User: How does a nanobody hold a site that mixes exposed hydrophobic side chains with positive charges and an open stretch of backbone? The target is a ParB-like nuclease domain-containing protein from Bacteroidota.

Target: MFTVKAFIQNSCHEYLTTHQVVCFAIIKRIYRRVLAGYRFGSIKVNNDELVTDGNHRYIAYKLAGIAINTVKSGCSFSDIRRSFKDIKIDTIEDWDYNCPYNRKYCNDDFLSDFEKIN

Starting nanobody: EVKLVESGGGLVQPGGSLRLSCAASGFTVSSALMGWYRQTPGKQRDLVADIFIDGVTFYGDSVKGRFTISRDNTKNTVYLQMNSLKPEDTAVYYCAAYVRRSRLTLYWGQGTQVTVSS

Modelled complex:
Amino acid sequence: MFTVKAFIQNSCHEYLTTHQVVCFAIIKRIYRRVLAGYRFGSIKVNNDELVTDGNHRYIAYKLAGIAINTVKSGCSFSDIRRSFKDIKIDTIEDWDYNCPYNRKYCNDDFLSDFEKIN
Amino acid sequence: EVKLVESGGGLVQPGGSLRLSCAASGFTVSSALMGWYRQTPGKQRDLVADIFIDGVTFYGDSVKGRFTISRDNTKNTVYLQMNSLKPEDTAVYYCAAYVRRSRLTLYWGQGTQVTVSS
């Protein structure tokens, strides 16, 4: 039995990331919605197999054991490429709740509200 | 009917140990995202530990290394082993489950008091 960090470290990863750290609250929120049957939009991956949008979705889908759809259209403004195996997980801050603009994504009645937003 | 019944709380001295149990009925614990939360008066419920459907675990920073979440599918029960207890661990501890029936619904137990005091 692995912790989330150990799971990510021991998983095979098709892609690289620009992120040094990701938010656990966001990963768990996506995971709950996937359990409820919701499917998020495709993540964006550039020609160097770098995730340019959707790092939290990628991780949450791996935890759920479900393949995520990708599109090739991302453009990174960073030269940084990192392995997901080295990623740190912020366990303290909820990046969406702490941003008033994104707080709407934190509603636990998420299927109904999420459908209305999109 | 989904029910979660916590037990095992009580008064313990600093450095002591307790094992909390959450007996579930109305669903199978291996099919749900299960967790332990704790709450002190005047504060919101804090995540203590999660166990995902595939058995991957997560711990809040303040309890990592001291607490262990586990489940026994034959008894349909989730446990929280709490070691090296501190006065700061004093709280009401709640079992929580995200259960998929017609919709994904969050269920809570009634809570069990843990008091760490000389």
């Amino acid at each position: 039995m692995f912790t989330v960090k150990a799971f990510i470290q021991n998983s095979c990863h098709e892609y690289l990331t620009t992120h040094q750290v990701v938010c656990f609250a966001i990963i768990k929120r996506i995971y709950r919605r996937v359990l409820a049957g919701y499917r998020f939009g495709s993540i964006k991956v550039n020609n160097d197999e770098l995730v340019t949008d959707g790092n939290h979705r990628y991780i949450a889908y791996k935890l759920a054991g479900i393949a995520i759809n990708t599109v090739k259209s991302g453009c990174s403004f960073s030269d940084i490429r990192r392995s997901f195996k080295d990623i740190k997980i912020d366990t303290i801050e909820d990046w969406d709740y702490n941003c008033p603009y994104n707080r709407k994504y934190c509603n636990d009645d998420f299927l109904s509200d999420f459908e209305k937003i999109n | 009917e989904v029910k979660l019944v916590e037990s095992g709380g009580g008064l313990v001295q600093p450095g002591g140990s307790l094992r909390l149990s959450c007996a579930a009925s109305g669903f199978t614990v291996s099919s749900a995202l299960m967790g332990w939360y704790r709450q002190t008066p005047g504060k919101q419920r804090d995540l203590v530990a999660d166990i995902f459907i595939d058995g991957v675990t997560f711990y809040g920073d303040s309890v990592k290394g001291r607490f262990t979440i586990s489940r026994d599918n034959t008894k349909n029960t989730v446990y929280l082993q709490m070691n090296s207890l501190k006065p700061e661990d004093t709280a009401v501890y709640y079992c929580a489950a995200y259960v998929r029936r017609s919709r994904l619904t969050l269920y809570w137990g009634q809570g069990t008091q843990v008091t760490v005091s000389s």

Advisor: It has to cover the greasy surface while finding partners for the polar groups it buries. All structures here are computed, and each effect reflects a model's scoring of the interface, not a measurement. Numbering runs sequentially along each chain, without an antibody scheme.

User: What does F58→D in the binder's CDR2 do?

Advisor: It gives a far poorer predicted binder than the start. F58 rests against target V4, F24 and T91, whereas the variant has no reliable placement. A small, charged aspartate probably cannot replace the ring on this largely nonpolar patch.

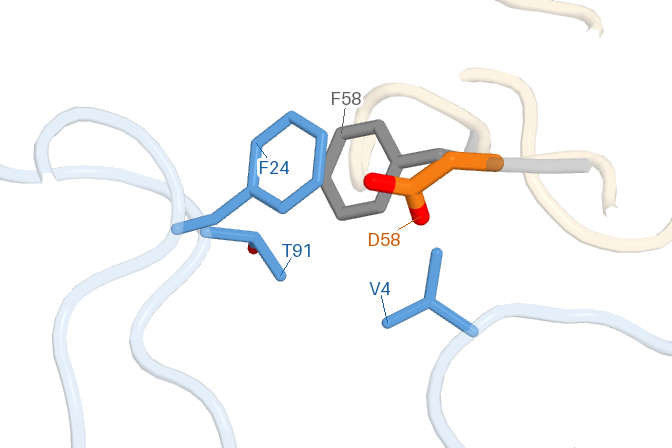
F58→D is overlaid on the earlier pose, with the old side chain gray, the new one orange and target V4, F24 and T91 blue. Only one of the repeated predictions is pictured each time, with dashes for its possible hydrogen bonds; the text counts only contacts that most of the models share.

User: And L104→Q in CDR3?

Advisor: This is expected to hurt badly. L104 lies against target R32, L35 and A36, and with glutamine the docking becomes uncertain. A polar amide plausibly suits that hydrocarbon surface less well.

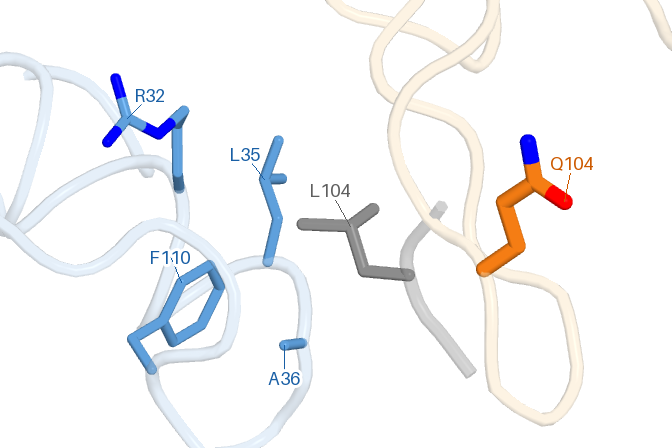
L104→Q is laid onto the earlier pose beside target R32, L35, A36 and F110.

User: What about V56→L in CDR2?

Advisor: The variant is far inferior by the score. V56 nestles among target T3, V4 and F7, and the leucine version cannot be placed with confidence. Both residues are hydrophobic, so size or branching is the likely problem.

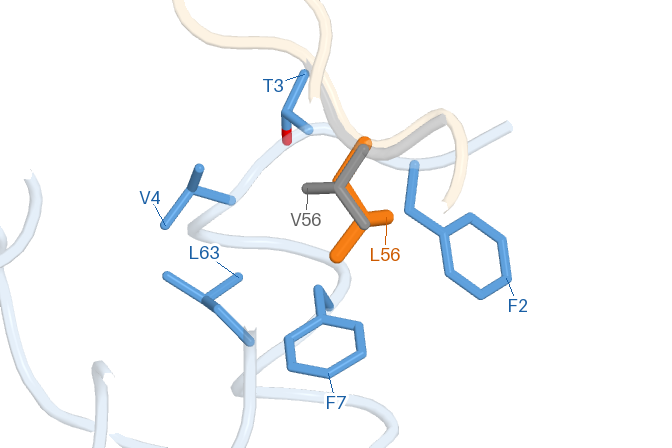
V56→L appears on the earlier pose with target F2, T3, V4, F7 and L63.

User: How does D50→Y in CDR2 fare?

Advisor: It is predicted to be very harmful. D50 forms a salt bridge with target K28, and no dependable complex emerges with tyrosine. Lost charge, added bulk or both could be responsible.

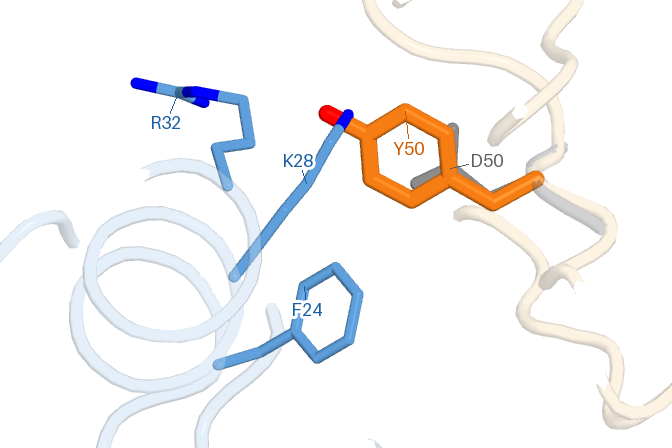
D50→Y is superimposed on the earlier pose near target F24, K28 and R32.

User: And S102→G in CDR3?

Advisor: This variant is a far better predicted binder and becomes the current lead. Neither residue touches the target consistently, so contacts don't explain the gain. Glycine permits backbone angles that serine disfavors, which may let the loop settle more comfortably.

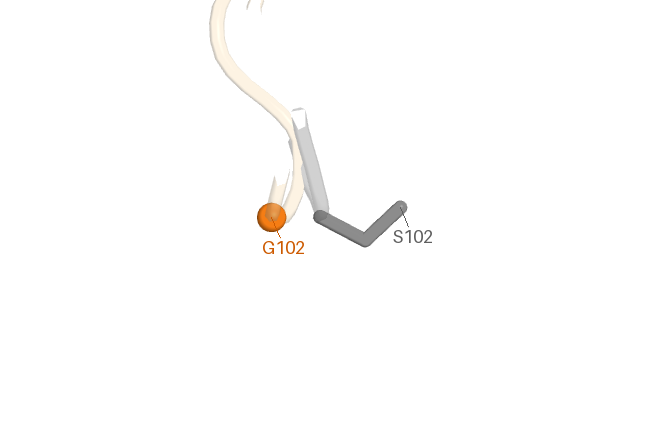
S102→G is shown with no target residue near enough to draw.

User: With G102 in place, what does R103→L do next door?

Advisor: It is expected to hurt greatly. R103 only grazes target D109, F110, L111 and S112, yet leucine leaves the binding mode unresolved. Such light contacts explain little, though attraction to the acidic D109 may matter.

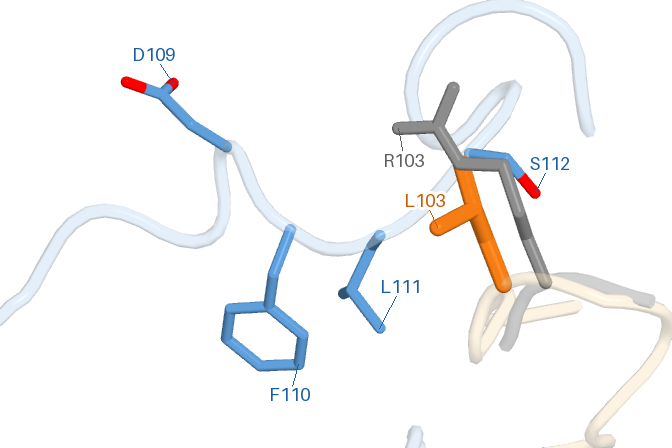
R103→L is set on the earlier pose alongside target D109, F110, L111 and S112.

User: What about F58→V?

Advisor: By the score, it is far inferior to the current lead. There F58 meets target F24 and T91, while the valine variant has no trustworthy pose. Hydrophobicity alone seems insufficient without the ring's reach.

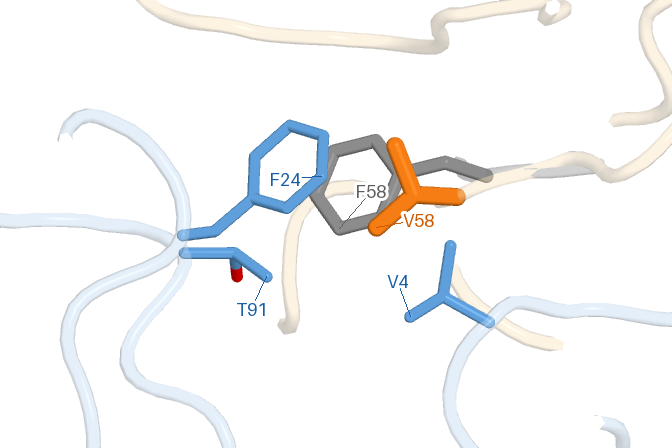
F58→V is drawn with target V4, F24 and T91.

User: And D50→E?

Advisor: The result is a much poorer predicted binder. Glutamate keeps the charge that pairs D50 with target K28, but the complex is no longer modelled confidently. Taken with tyrosine, this suggests that the position needs a short side chain, and that charge alone is not enough.

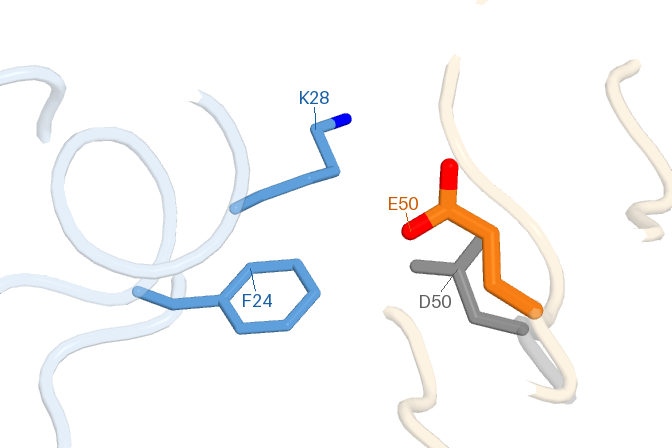
D50→E is seen beside target F24 and K28.

User: What does F58→D do in the G102 background?

Advisor: Again it is predicted to be very harmful. The ring's contacts with target F24 and T91 give way to an uncertain pose, so the altered CDR3 apparently cannot compensate.

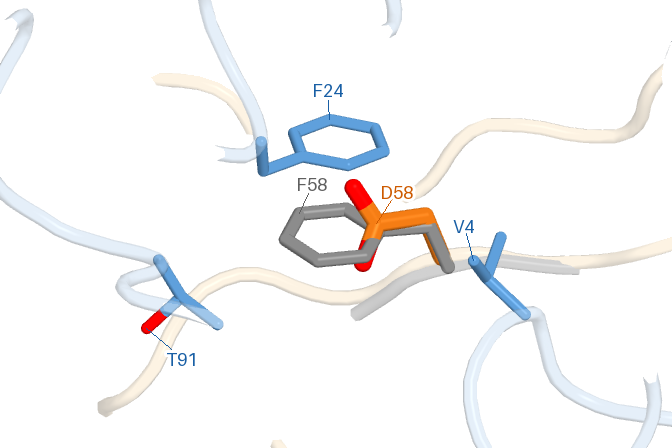
F58→D is overlaid on the earlier pose with target V4, F24 and T91.

User: How about D54→Q in CDR2?

Advisor: It is predicted to be helpful, and the current lead now carries Q54 and G102. D54 brushes target F7 and L63, while glutamine also reaches K62, A64 and G65, all lightly. A longer, neutral side chain may sit more easily at this partly hydrophobic rim, though such faint contacts leave the reason open.

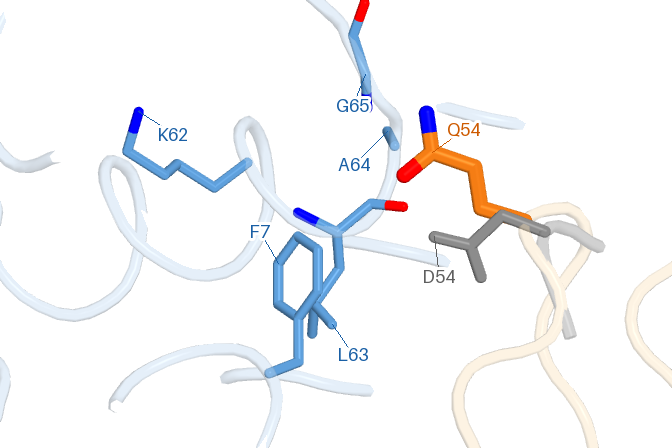
D54→Q is shown near target F7, K62, L63, A64 and G65.

User: And I51→Y, also in CDR2?

Advisor: It is level with the current lead by the score, so I51 stays. Both side chains lean on target M1, which may be mobile enough at the chain's end to accommodate either.

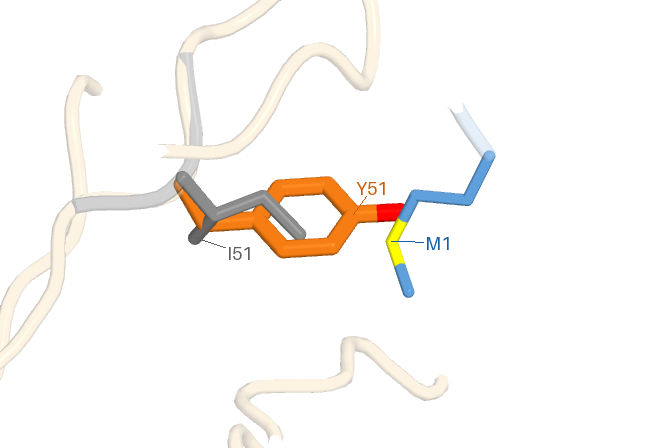
I51→Y appears next to target M1.

User: What does Y59→F in CDR2 change?

Advisor: The substitution is predicted to be harmless, but brings no gain and is not kept. Y59 rests on target T3, which phenylalanine only skims. The hydroxyl appears to contribute little.

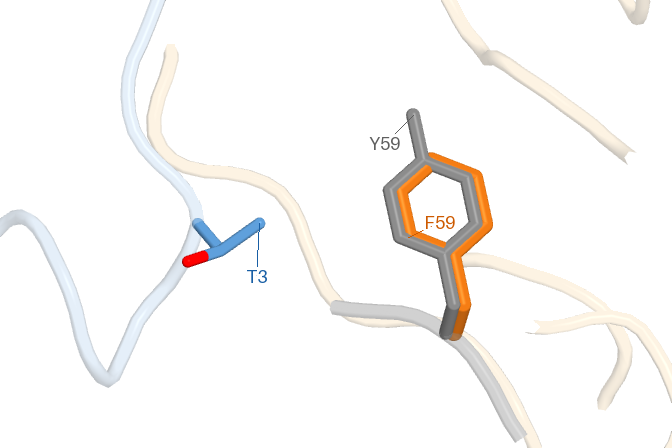
Y59→F is drawn beside target T3.

User: And F58→D with both Q54 and G102 present?

Advisor: It makes a far poorer predicted binder. D58 still touches target F24 and forms a salt bridge with K28, but loses T91. Elsewhere, binder F52 gains contact with target K28, and binder Q54 with target F7. However, the hydrogen bond from binder framework residue Y37 to K28 disappears, and target V4 loses both its packing with F52 and its backbone hydrogen bond with binder T57. The new ion pair seems a poor trade for the ring and the arrangement around it.

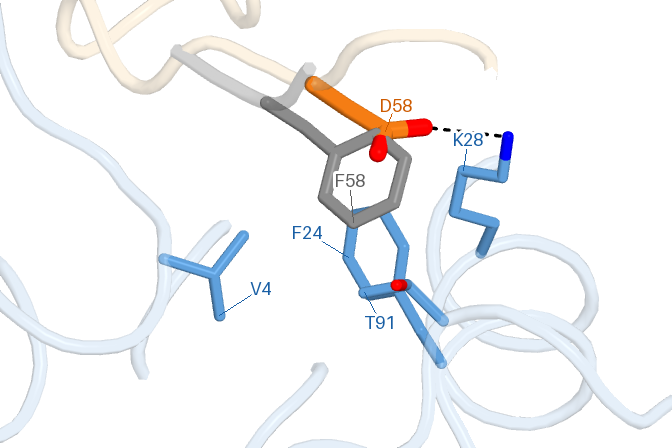
F58→D is shown among target V4, F24, K28 and T91.

User: What about I51→V?

Advisor: This is expected neither to help nor to hurt, and I51 remains. Valine touches target M1 just as isoleucine and tyrosine do, suggesting that size matters little here.

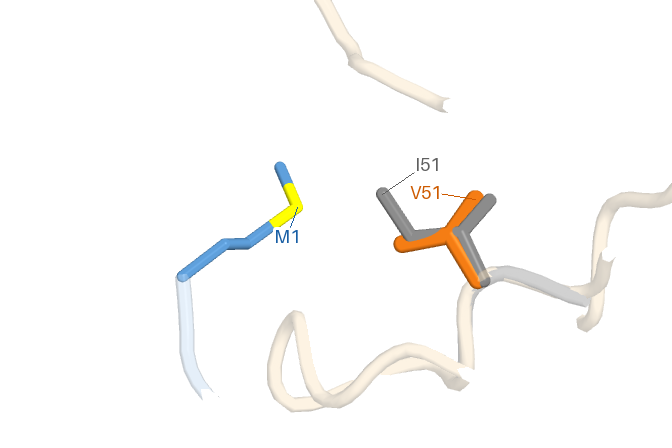
I51→V is seen with target M1.

User: And T57→M in CDR2?

Advisor: The variant is about as good a predicted binder as the current lead, which stands. Methionine keeps the contact with target M1 and the backbone hydrogen bonds to F2 and V4. It swaps threonine's side-chain hydrogen bond to the F2 backbone for packing against that residue, and binder L33 gains contact with target R32. The main-chain pairing is probably what counts.

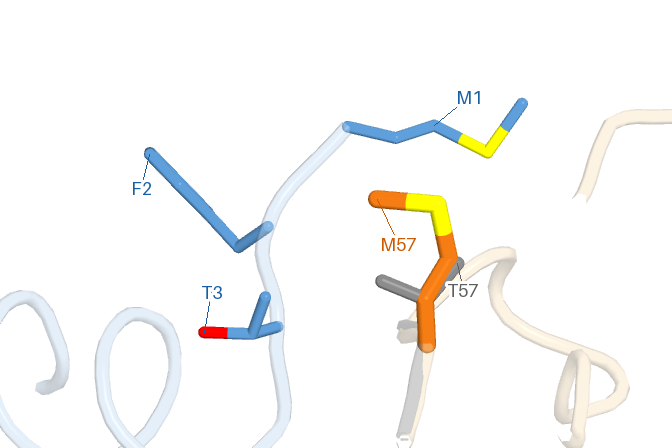
T57→M appears alongside target M1, F2 and T3.

User: How does R100→K in CDR3 fare?

Advisor: It is predicted to be neutral and is not carried forward. R100 hydrogen-bonds to the backbone of target L35, whereas lysine lies against A36. Binder L33 also picks up target R32, and binder R103 bonds to the backbone of target L111, so gains may offset the loss.

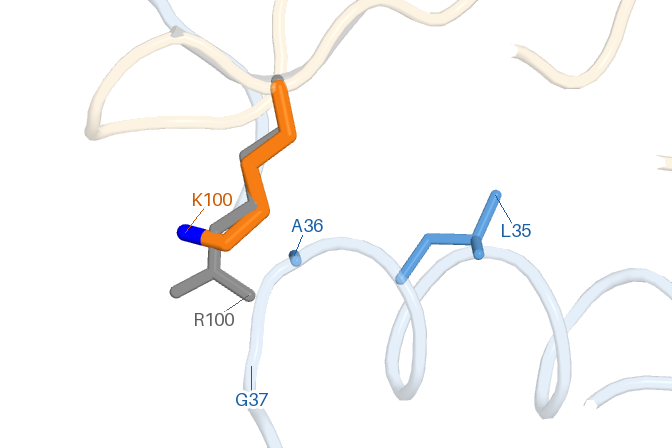
R100→K is drawn with target L35, A36 and G37.

User: Which design is best overall?

Advisor: The one combining S102→G and D54→Q, a far better predicted binder than the start, with a confidently modelled interface.

Final nanobody: EVKLVESGGGLVQPGGSLRLSCAASGFTVSSALMGWYRQTPGKQRDLVADIFIQGVTFYGDSVKGRFTISRDNTKNTVYLQMNSLKPEDTAVYYCAAYVRRGRLTLYWGQGTQVTVSS

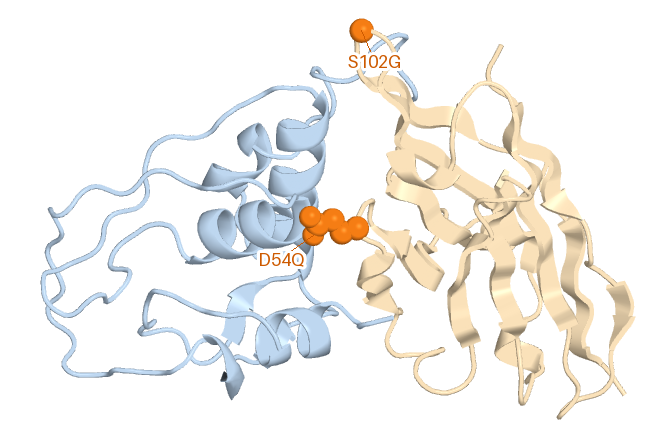
The whole final complex shows the target in pale blue and the binder in pale orange, with the side chains changed by D54→Q and S102→G as orange spheres.

User: So what does this target want from a binder?

Advisor: The predictions favor an interface built around CDR2. That means an aromatic F58 against target F24, a compact V56 against target V4 and F7, and a short, acidic D50 paired with target K28. Binder F52 covers target V4, F24 and Y31, while the backbone at binder position 57 pairs with the target's N-terminal stretch.

In CDR3, they favor hydrophobic L104 against target L35, A36 and L111, arginine over leucine at 103, and glycine at 102. At the CDR2 rim, glutamine is preferred to aspartate at 54. Binder positions 51, 57, 59 and 100 tolerate the substitutions tried. For predicted binding, avoid a small or charged residue at 58, longer side chains at 50 or 56, and a polar one at 104.